# Fitting a nanobody to nitrogen regulation protein C

How can a binder cover greasy side chains without stranding the charges beside them? That is the problem posed by this mostly helical site on nitrogen regulation protein C from Alcaligenaceae, where leucine, isoleucine and alanine lie among acidic and basic residues. All structures and outcomes here are computed, and none has been checked by experiment.

Target sequence: MKTNSFNKKQATEKHVKANKADEENKLTNKNRPFTMDLMTNREREIFLLIKKGLTSKECAIALDLSVRTVEVHRTNLIQKYNVKNIVELVFRINQEERIKNKHP

Starting nanobody: QVQLVESGGGLVQAGGSLRLSCAASRSSGFIYRMGWYRQAPGKQRELVADITSLERTNYADSVKGRFTIARDNAKNTAYLQMNSLKPEDTAVYYCNARVVGGEENELWGQGTQVTVSS

Computed backbone of the complex, before any changes:
């Protein structure tokens, strides 16, 4: 309980400002293509292993990273693509690849 | 059960080429790295080259520019193209695979003799 406590009185205007900034970020990200080109090299490495079904622990072993480092990169991917979780990102990336294959 | 099936090797004259292959049977785990080590008589086993499932490569300094490693992920097979071979490359070459999510973490082939005559 904390973020909403300051919003009560300010909610009319500052809540609109905060929500407007968030909406602008979401609108900017909504047209972002679901391709791996937007990933950093480390994000791409982790994402490709996740697509193959590896857990964060298995990714960490495969890449010689800590599990926490892998989880940080998973979170960065979620935020970059404005998705609910990594499973949604895998689904949307795969769906985008299917669409490209239908329109050669 | 996972096994590494090695092929290639043999006798070749200096300056010649050989191509080694290493195929893993279907595995209960995920092979994240495959490669070759070699051991000459009286020497310690040394890494020659390896390649990850993401196709990142690593080479011993002694073989850079002469050897090329590649991987076919669909077949779980790695290939080592050895060009400009030297007598110093004479050794037994062992395929190695590193695995996660299975019972075994590391697999070794039986070894393949490579002999380079002057």

Residues are numbered sequentially along each chain, without an antibody numbering scheme. Every change is in the binder, whose three binding loops are CDR1, CDR2 and CDR3. Each mutant is built on and compared with the reference, the best design up to that point.

## Mutant 1

The binder's Y32 in CDR1 rests against target I61 and A62. Its R56 in CDR2 forms a salt bridge with target E45, close to the like-charged target R42. What does Y32K + R56G do?

Result: The mutant ranks lower and cannot be placed reliably. Losing the aromatic ring, the salt bridge or both may be responsible.

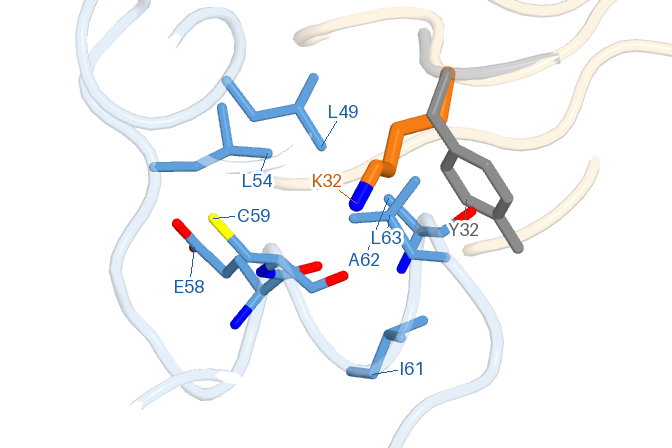
Y32K laid onto the reference pose near target I61 and A62, with the old side chain gray, the new one orange and target residues blue. The close-ups each come from a single predicted structure, whose polar contacts are dashed; a bond that most other predictions lack is treated as absent in the text.

## Mutant 2

The binder's F30 in CDR1 lies against target L49, K52 and L54. How does F30Y + Y32F + R56Q fare, adding a hydroxyl to one ring, removing it from the other and neutralizing the partner of target E45?

Result: Predicted binding is weaker, and the pose is uncertain. Glutamine cannot form a salt bridge, but its effect is inseparable from those of the ring changes.

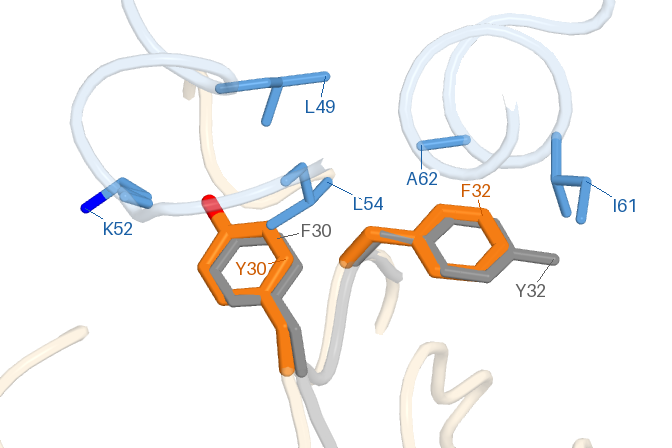
F30Y + Y32F laid onto the reference pose beside target L49, K52, L54, I61 and A62.

## Mutant 3

The binder's S53 in CDR2 grazes target L49, and its G101 in CDR3 grazes target E58. What follows from Y32M + S53P + G101S, which also replaces the ring over target I61 and A62?

Result: This is a poorer predicted binder, with no dependable pose. Methionine lacks tyrosine's flat face and proline restricts the backbone, so either could disturb the fit.

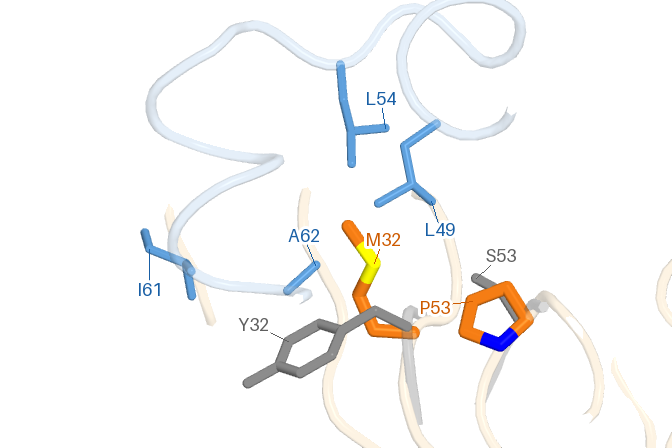
Y32M + S53P laid onto the reference pose near target L49, I61 and A62.

## Mutant 4

Y32R + G101N puts a positive charge over target I61 and A62, and an amide where glycine skims target E58. How does it rank?

Result: It ranks worse, and its placement is unclear. Arginine may suit that nonpolar patch poorly, though it is not tested alone.

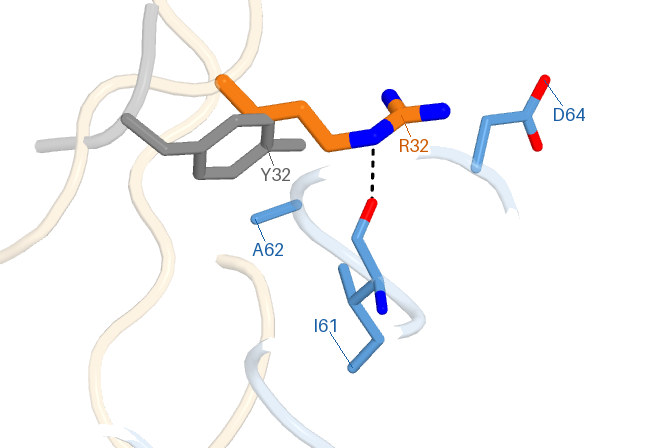
Y32R with target I61, A62 and D64.

## Mutant 5

The binder's small S53 makes only glancing contact with target L49. What happens with S53K alone?

Result: Predicted affinity is lower, and no trustworthy pose emerges. A long, positive side chain may crowd target L49 or be repelled by target K52.

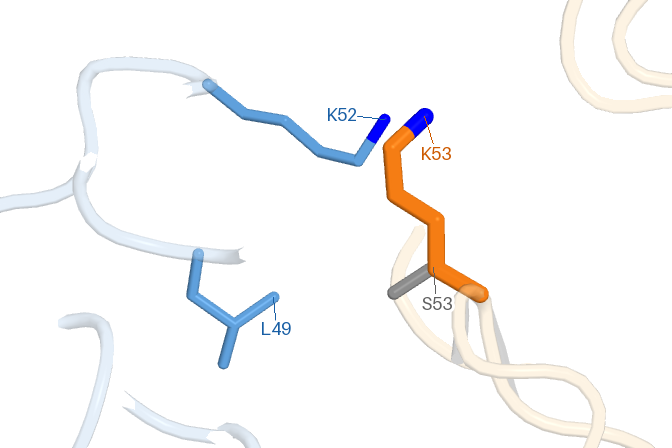
S53K laid onto the reference pose near target L49 and K52.

## Mutant 6

The binder's G101 has no side chain to offer the nearby target E58. What is the effect of G101R?

Result: The mutant is a better predicted binder and becomes the reference. R101 lies along target E58 and forms a salt bridge with it. This charge pairing probably outweighs a lost contact between binder V100 and target L54.

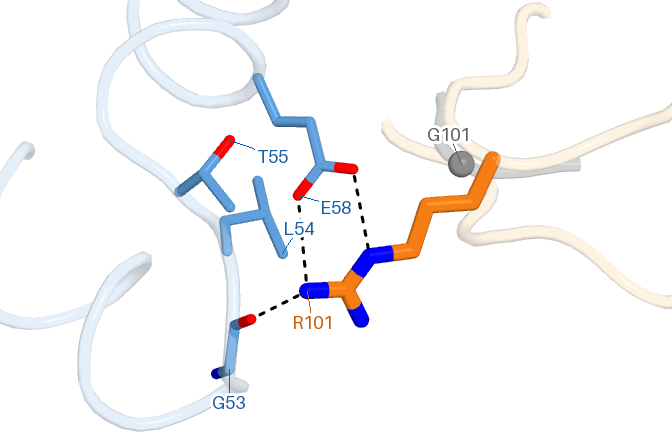
G101R with target G53, L54, T55 and E58.

## Mutant 7

Binder F30 meets target L49, K52 and L54, while binder R56 and R101 pair with target E45 and E58. Where does F30Y + R56Q + R101Y rank?

Result: It ranks lower, without a well-defined pose. Removing both salt bridges at once is a plausible cause, and F30Y cannot be judged separately.

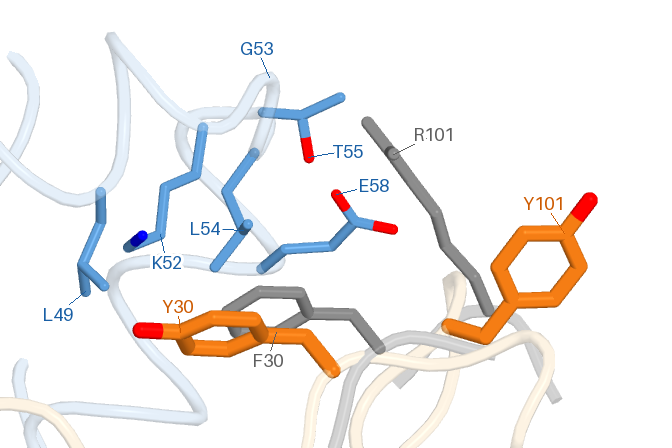
F30Y + R101Y with target L49, K52, L54 and E58.

## Mutant 8

Y32I + R101L places branched, nonpolar side chains where tyrosine covers target I61 and A62 and arginine pairs with target E58. How does it fare?

Result: Predicted binding is far weaker, and the pose is unresolved. Leucine offers a carboxylate no polar partner, and isoleucine may cover less surface than the ring.

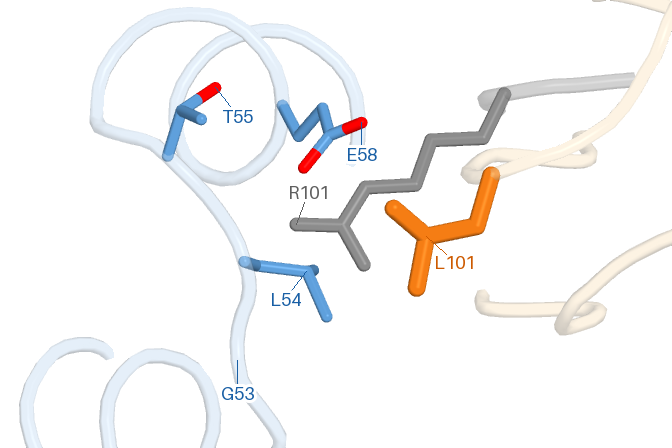
R101L with target G53, L54, T55 and E58.

## Mutant 9

The binder's own L54, in CDR2, nestles against target E45, L48 and L49. What does Y32S + L54M do, given that it also shrinks the residue touching target I61 and A62?

Result: The mutant ranks worse and has no reliable placement. Methionine keeps position 54 greasy, so the lost ring is the likelier, though unproven, cause.

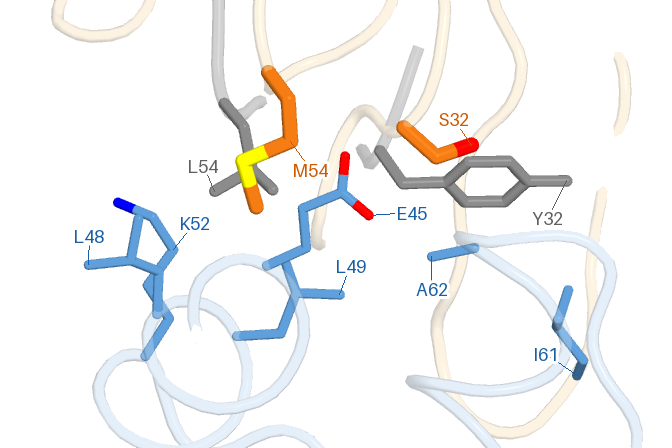
Y32S + L54M with target E45, L48, L49, I61 and A62.

## Mutant 10

Binder F30 and L54 both touch target L49, with F30 also reaching target K52 and L54, and binder L54 reaching target E45 and L48. What comes of F30G + L54Q?

Result: Predicted affinity is much lower, and the binder's position is in doubt. Deleting a ring and making its partner polar probably leaves the target's leucines poorly covered.

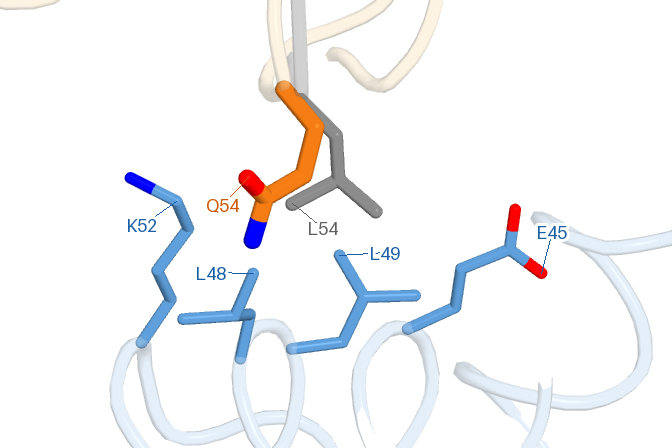
L54Q laid onto the reference pose beside target E45, L48, L49 and K52.

## Mutant 11

The binder's E104 in CDR3 makes no consistent contact with the target. Does E104P matter?

Result: The mutant ranks about level with the reference, which stays in place. P104 touches target I61, but that contact brings no clear predicted gain.

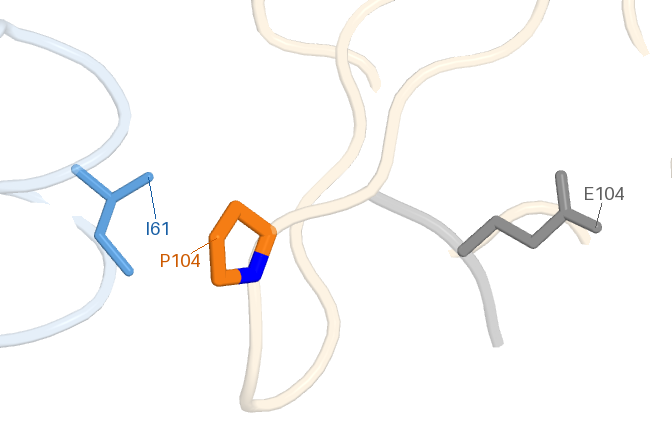
E104P beside target I61, with the old binder laid onto the new pose.

## Mutant 12

The binder's V100 in CDR3 sits against target E58 and I61. What does the larger side chain of V100Y do?

Result: This is a far poorer predicted binder, with no credible pose. Since the change stands alone, the loss belongs to it, probably because a space suited to valine cannot hold a ring.

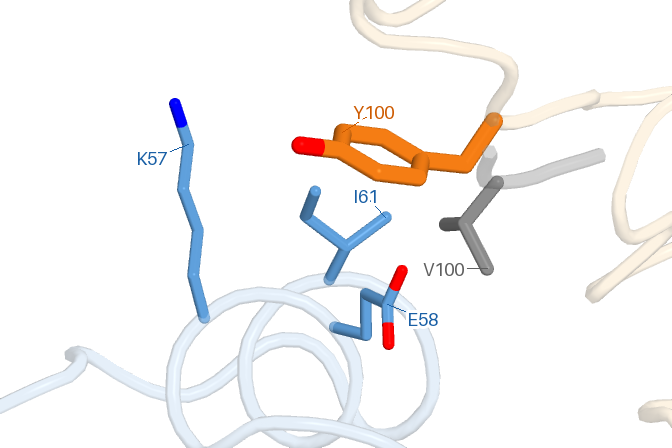
V100Y with target K57, E58 and I61.

## Mutant 13

Binder L54 contacts target E45, L48 and L49, whereas binder E55 and E104 have no lasting contacts. How does L54F + E55G + E104P compare?

Result: It ranks higher, and all three changes enter the reference. F54 keeps leucine's contacts and adds target L63, while G55 and P104 make no persistent contact. Binder V100 regains target L54, and binder R101 now touches target G53 and hydrogen bonds to the backbone of target K52. Fuller coverage of the leucines may explain the gain, though altered loop shape or charge could contribute.

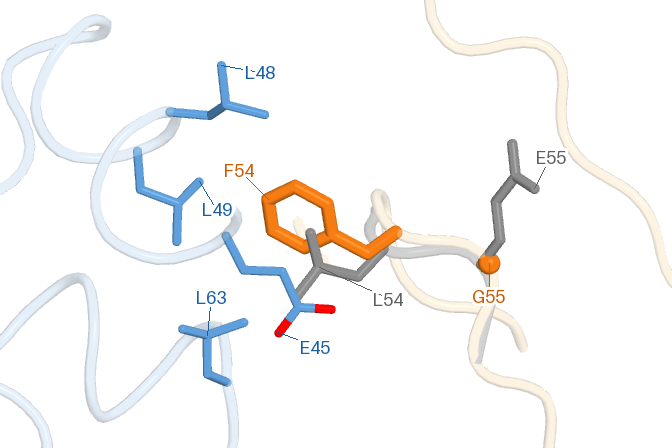
L54F + E55G near target E45, L48, L49 and L63, with the old binder laid onto the new pose.

## Mutant 14

Binder Y32 covers target I61 and A62, and binder F54 covers target E45, L48, L49 and L63. Binder R101 pairs with target E58 and hydrogen bonds to the backbone of target K52 and G53. What does Y32W + F54R + R101Y do?

Result: The mutant ranks far worse and cannot be positioned with confidence. A charge among leucines, a bulkier ring and lost polar bonds are all possible causes.

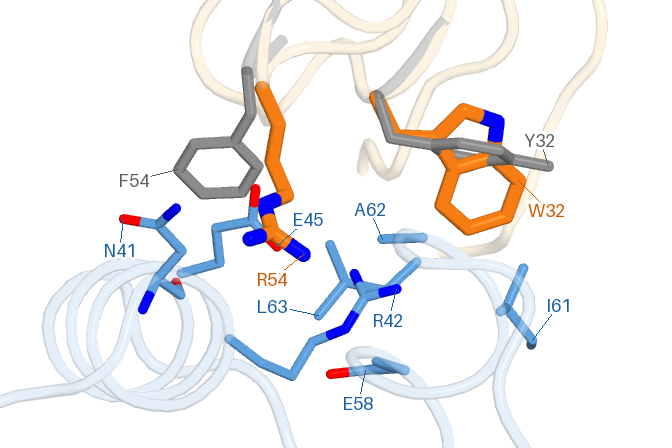
Y32W + F54R laid onto the reference pose near target R42, E45, I61, A62 and L63.

## Mutant 15

F54V + R101Y shrinks the side chain on target L48, L49 and L63 and replaces the arginine at target E58 with a ring. What is the outcome?

Result: Predicted binding is much weaker, with an uncertain pose. Valine is probably too short to span the leucines, and tyrosine may fit poorly at 101.

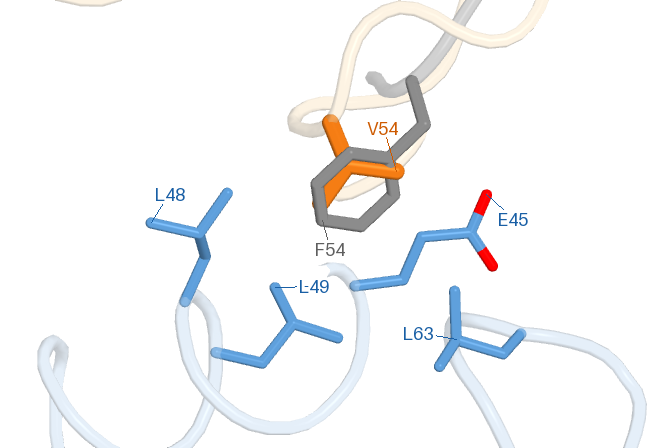
F54V with target E45, L48, L49 and L63.

## Mutant 16

The binder's T52 in CDR2 has no regular target contact. How does T52S + F54L + R101G fare, restoring the starting residues that face the target's leucines and E58?

Result: It ranks far lower and lacks a dependable pose. Two changes from earlier gains are undone together, which probably explains the drop, although T52S may contribute.

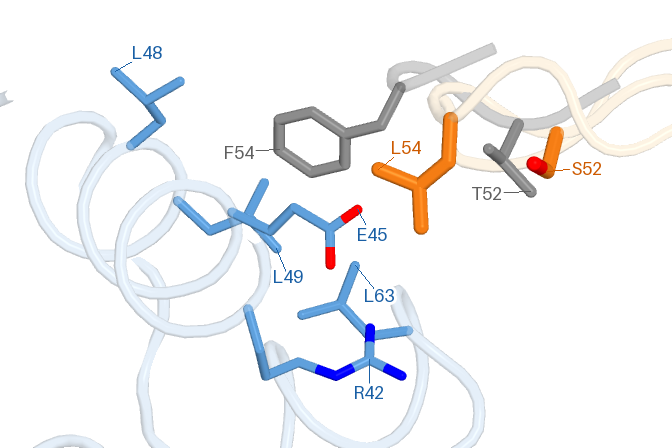
T52S + F54L with target R42, E45, L48, L49 and L63.

## Mutant 17

Binder F30 lies on target L49, K52 and L54, and binder R101 engages target K52, G53, L54 and E58. What follows from F30Y + R101N?

Result: Predicted affinity is higher, and this mutant becomes the reference. Y30 keeps the same partners, while N101 retains only a contact with target E58, without the salt bridge or backbone hydrogen bonds. The contacts do not explain the gain. They do show that arginine is dispensable here, and both new residues have appeared in losing mutants, so accompanying changes matter.

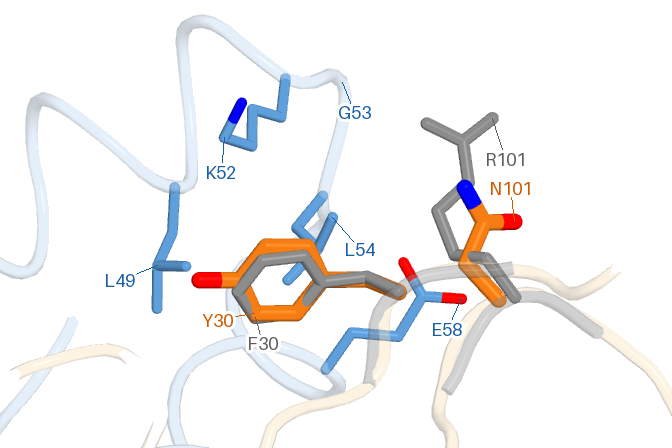
F30Y + R101N with target L49, K52, G53, L54 and E58.

## Mutant 18

Neither R98 nor N105, both in the binder's CDR3, contacts the target consistently. What does R98K + N105Y do?

Result: The mutant ranks better, and both changes are kept. Neither new residue makes a stable target contact, but their neighbors do. The backbone of binder G102 hydrogen bonds to target E58, binder E103 forms a salt bridge with target K57, and binder P104 meets target I61. Meanwhile, binder V100 loses target L54 and binder N101 loses target E58. The pair probably acts indirectly by reshaping CDR3.

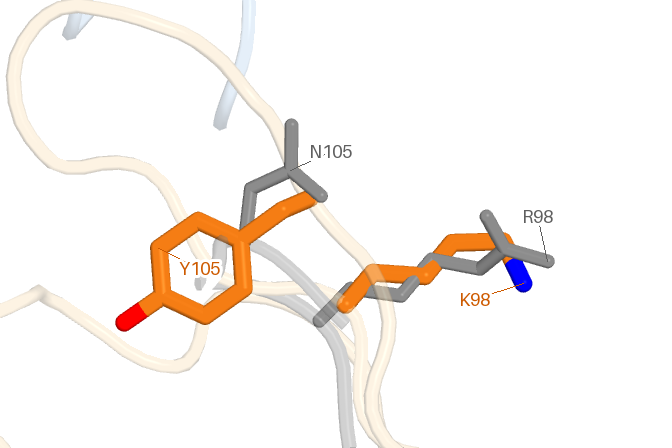
R98K + N105Y, with no target residue close enough to be drawn.

## The final design

Mutant 18 is the best overall. It carries F30Y + L54F + E55G + R98K + G101N + E104P + N105Y, ranks far higher than the start and has a confidently predicted interface.

Final sequence: QVQLVESGGGLVQAGGSLRLSCAASRSSGYIYRMGWYRQAPGKQRELVADITSFGRTNYADSVKGRFTIARDNAKNTAYLQMNSLKPEDTAVYYCNAKVVNGEPYELWGQGTQVTVSS

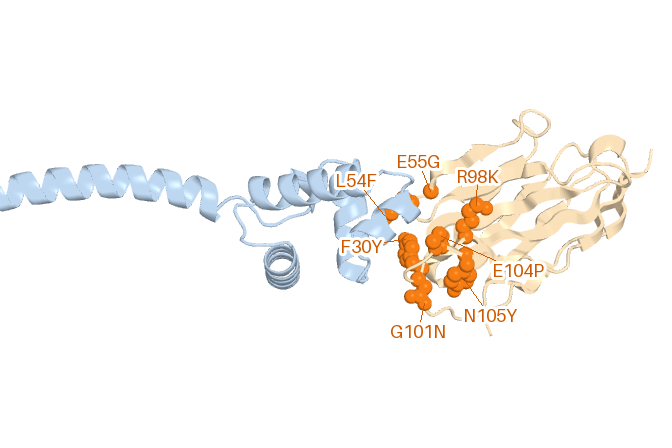
The whole final complex, with the target pale blue, the binder pale orange and side chains that differ from the start as orange spheres.

## What this target wants

The predictions favor aromatic rings over the nonpolar surface. Binder Y30 covers target L49, K52, L54 and A62, binder Y32 covers target I61 and A62, and binder F54 covers target E45, L48, L49 and L63. Every mutant replacing Y32 ranks lower, although each carries other changes too. Binder position 100 appears to need a compact side chain such as valine against target E58 and I61, with P104 also resting on that isoleucine.

Around these contacts, the favored design supplies polar partners: binder R56 for target E45, binder E103 for target K57, and the binder's G102 backbone for target E58. Arginine or asparagine at binder position 101 appears in improved designs, and residues away from the interface may help position CDR3.

The clearest changes to avoid are S53K and V100Y, each a poorer predicted binder on its own. On the weaker evidence of combined changes, the predictions also disfavor losing R56, removing the ring at 30, placing small or polar residues at 54, and putting tyrosine or leucine at 101.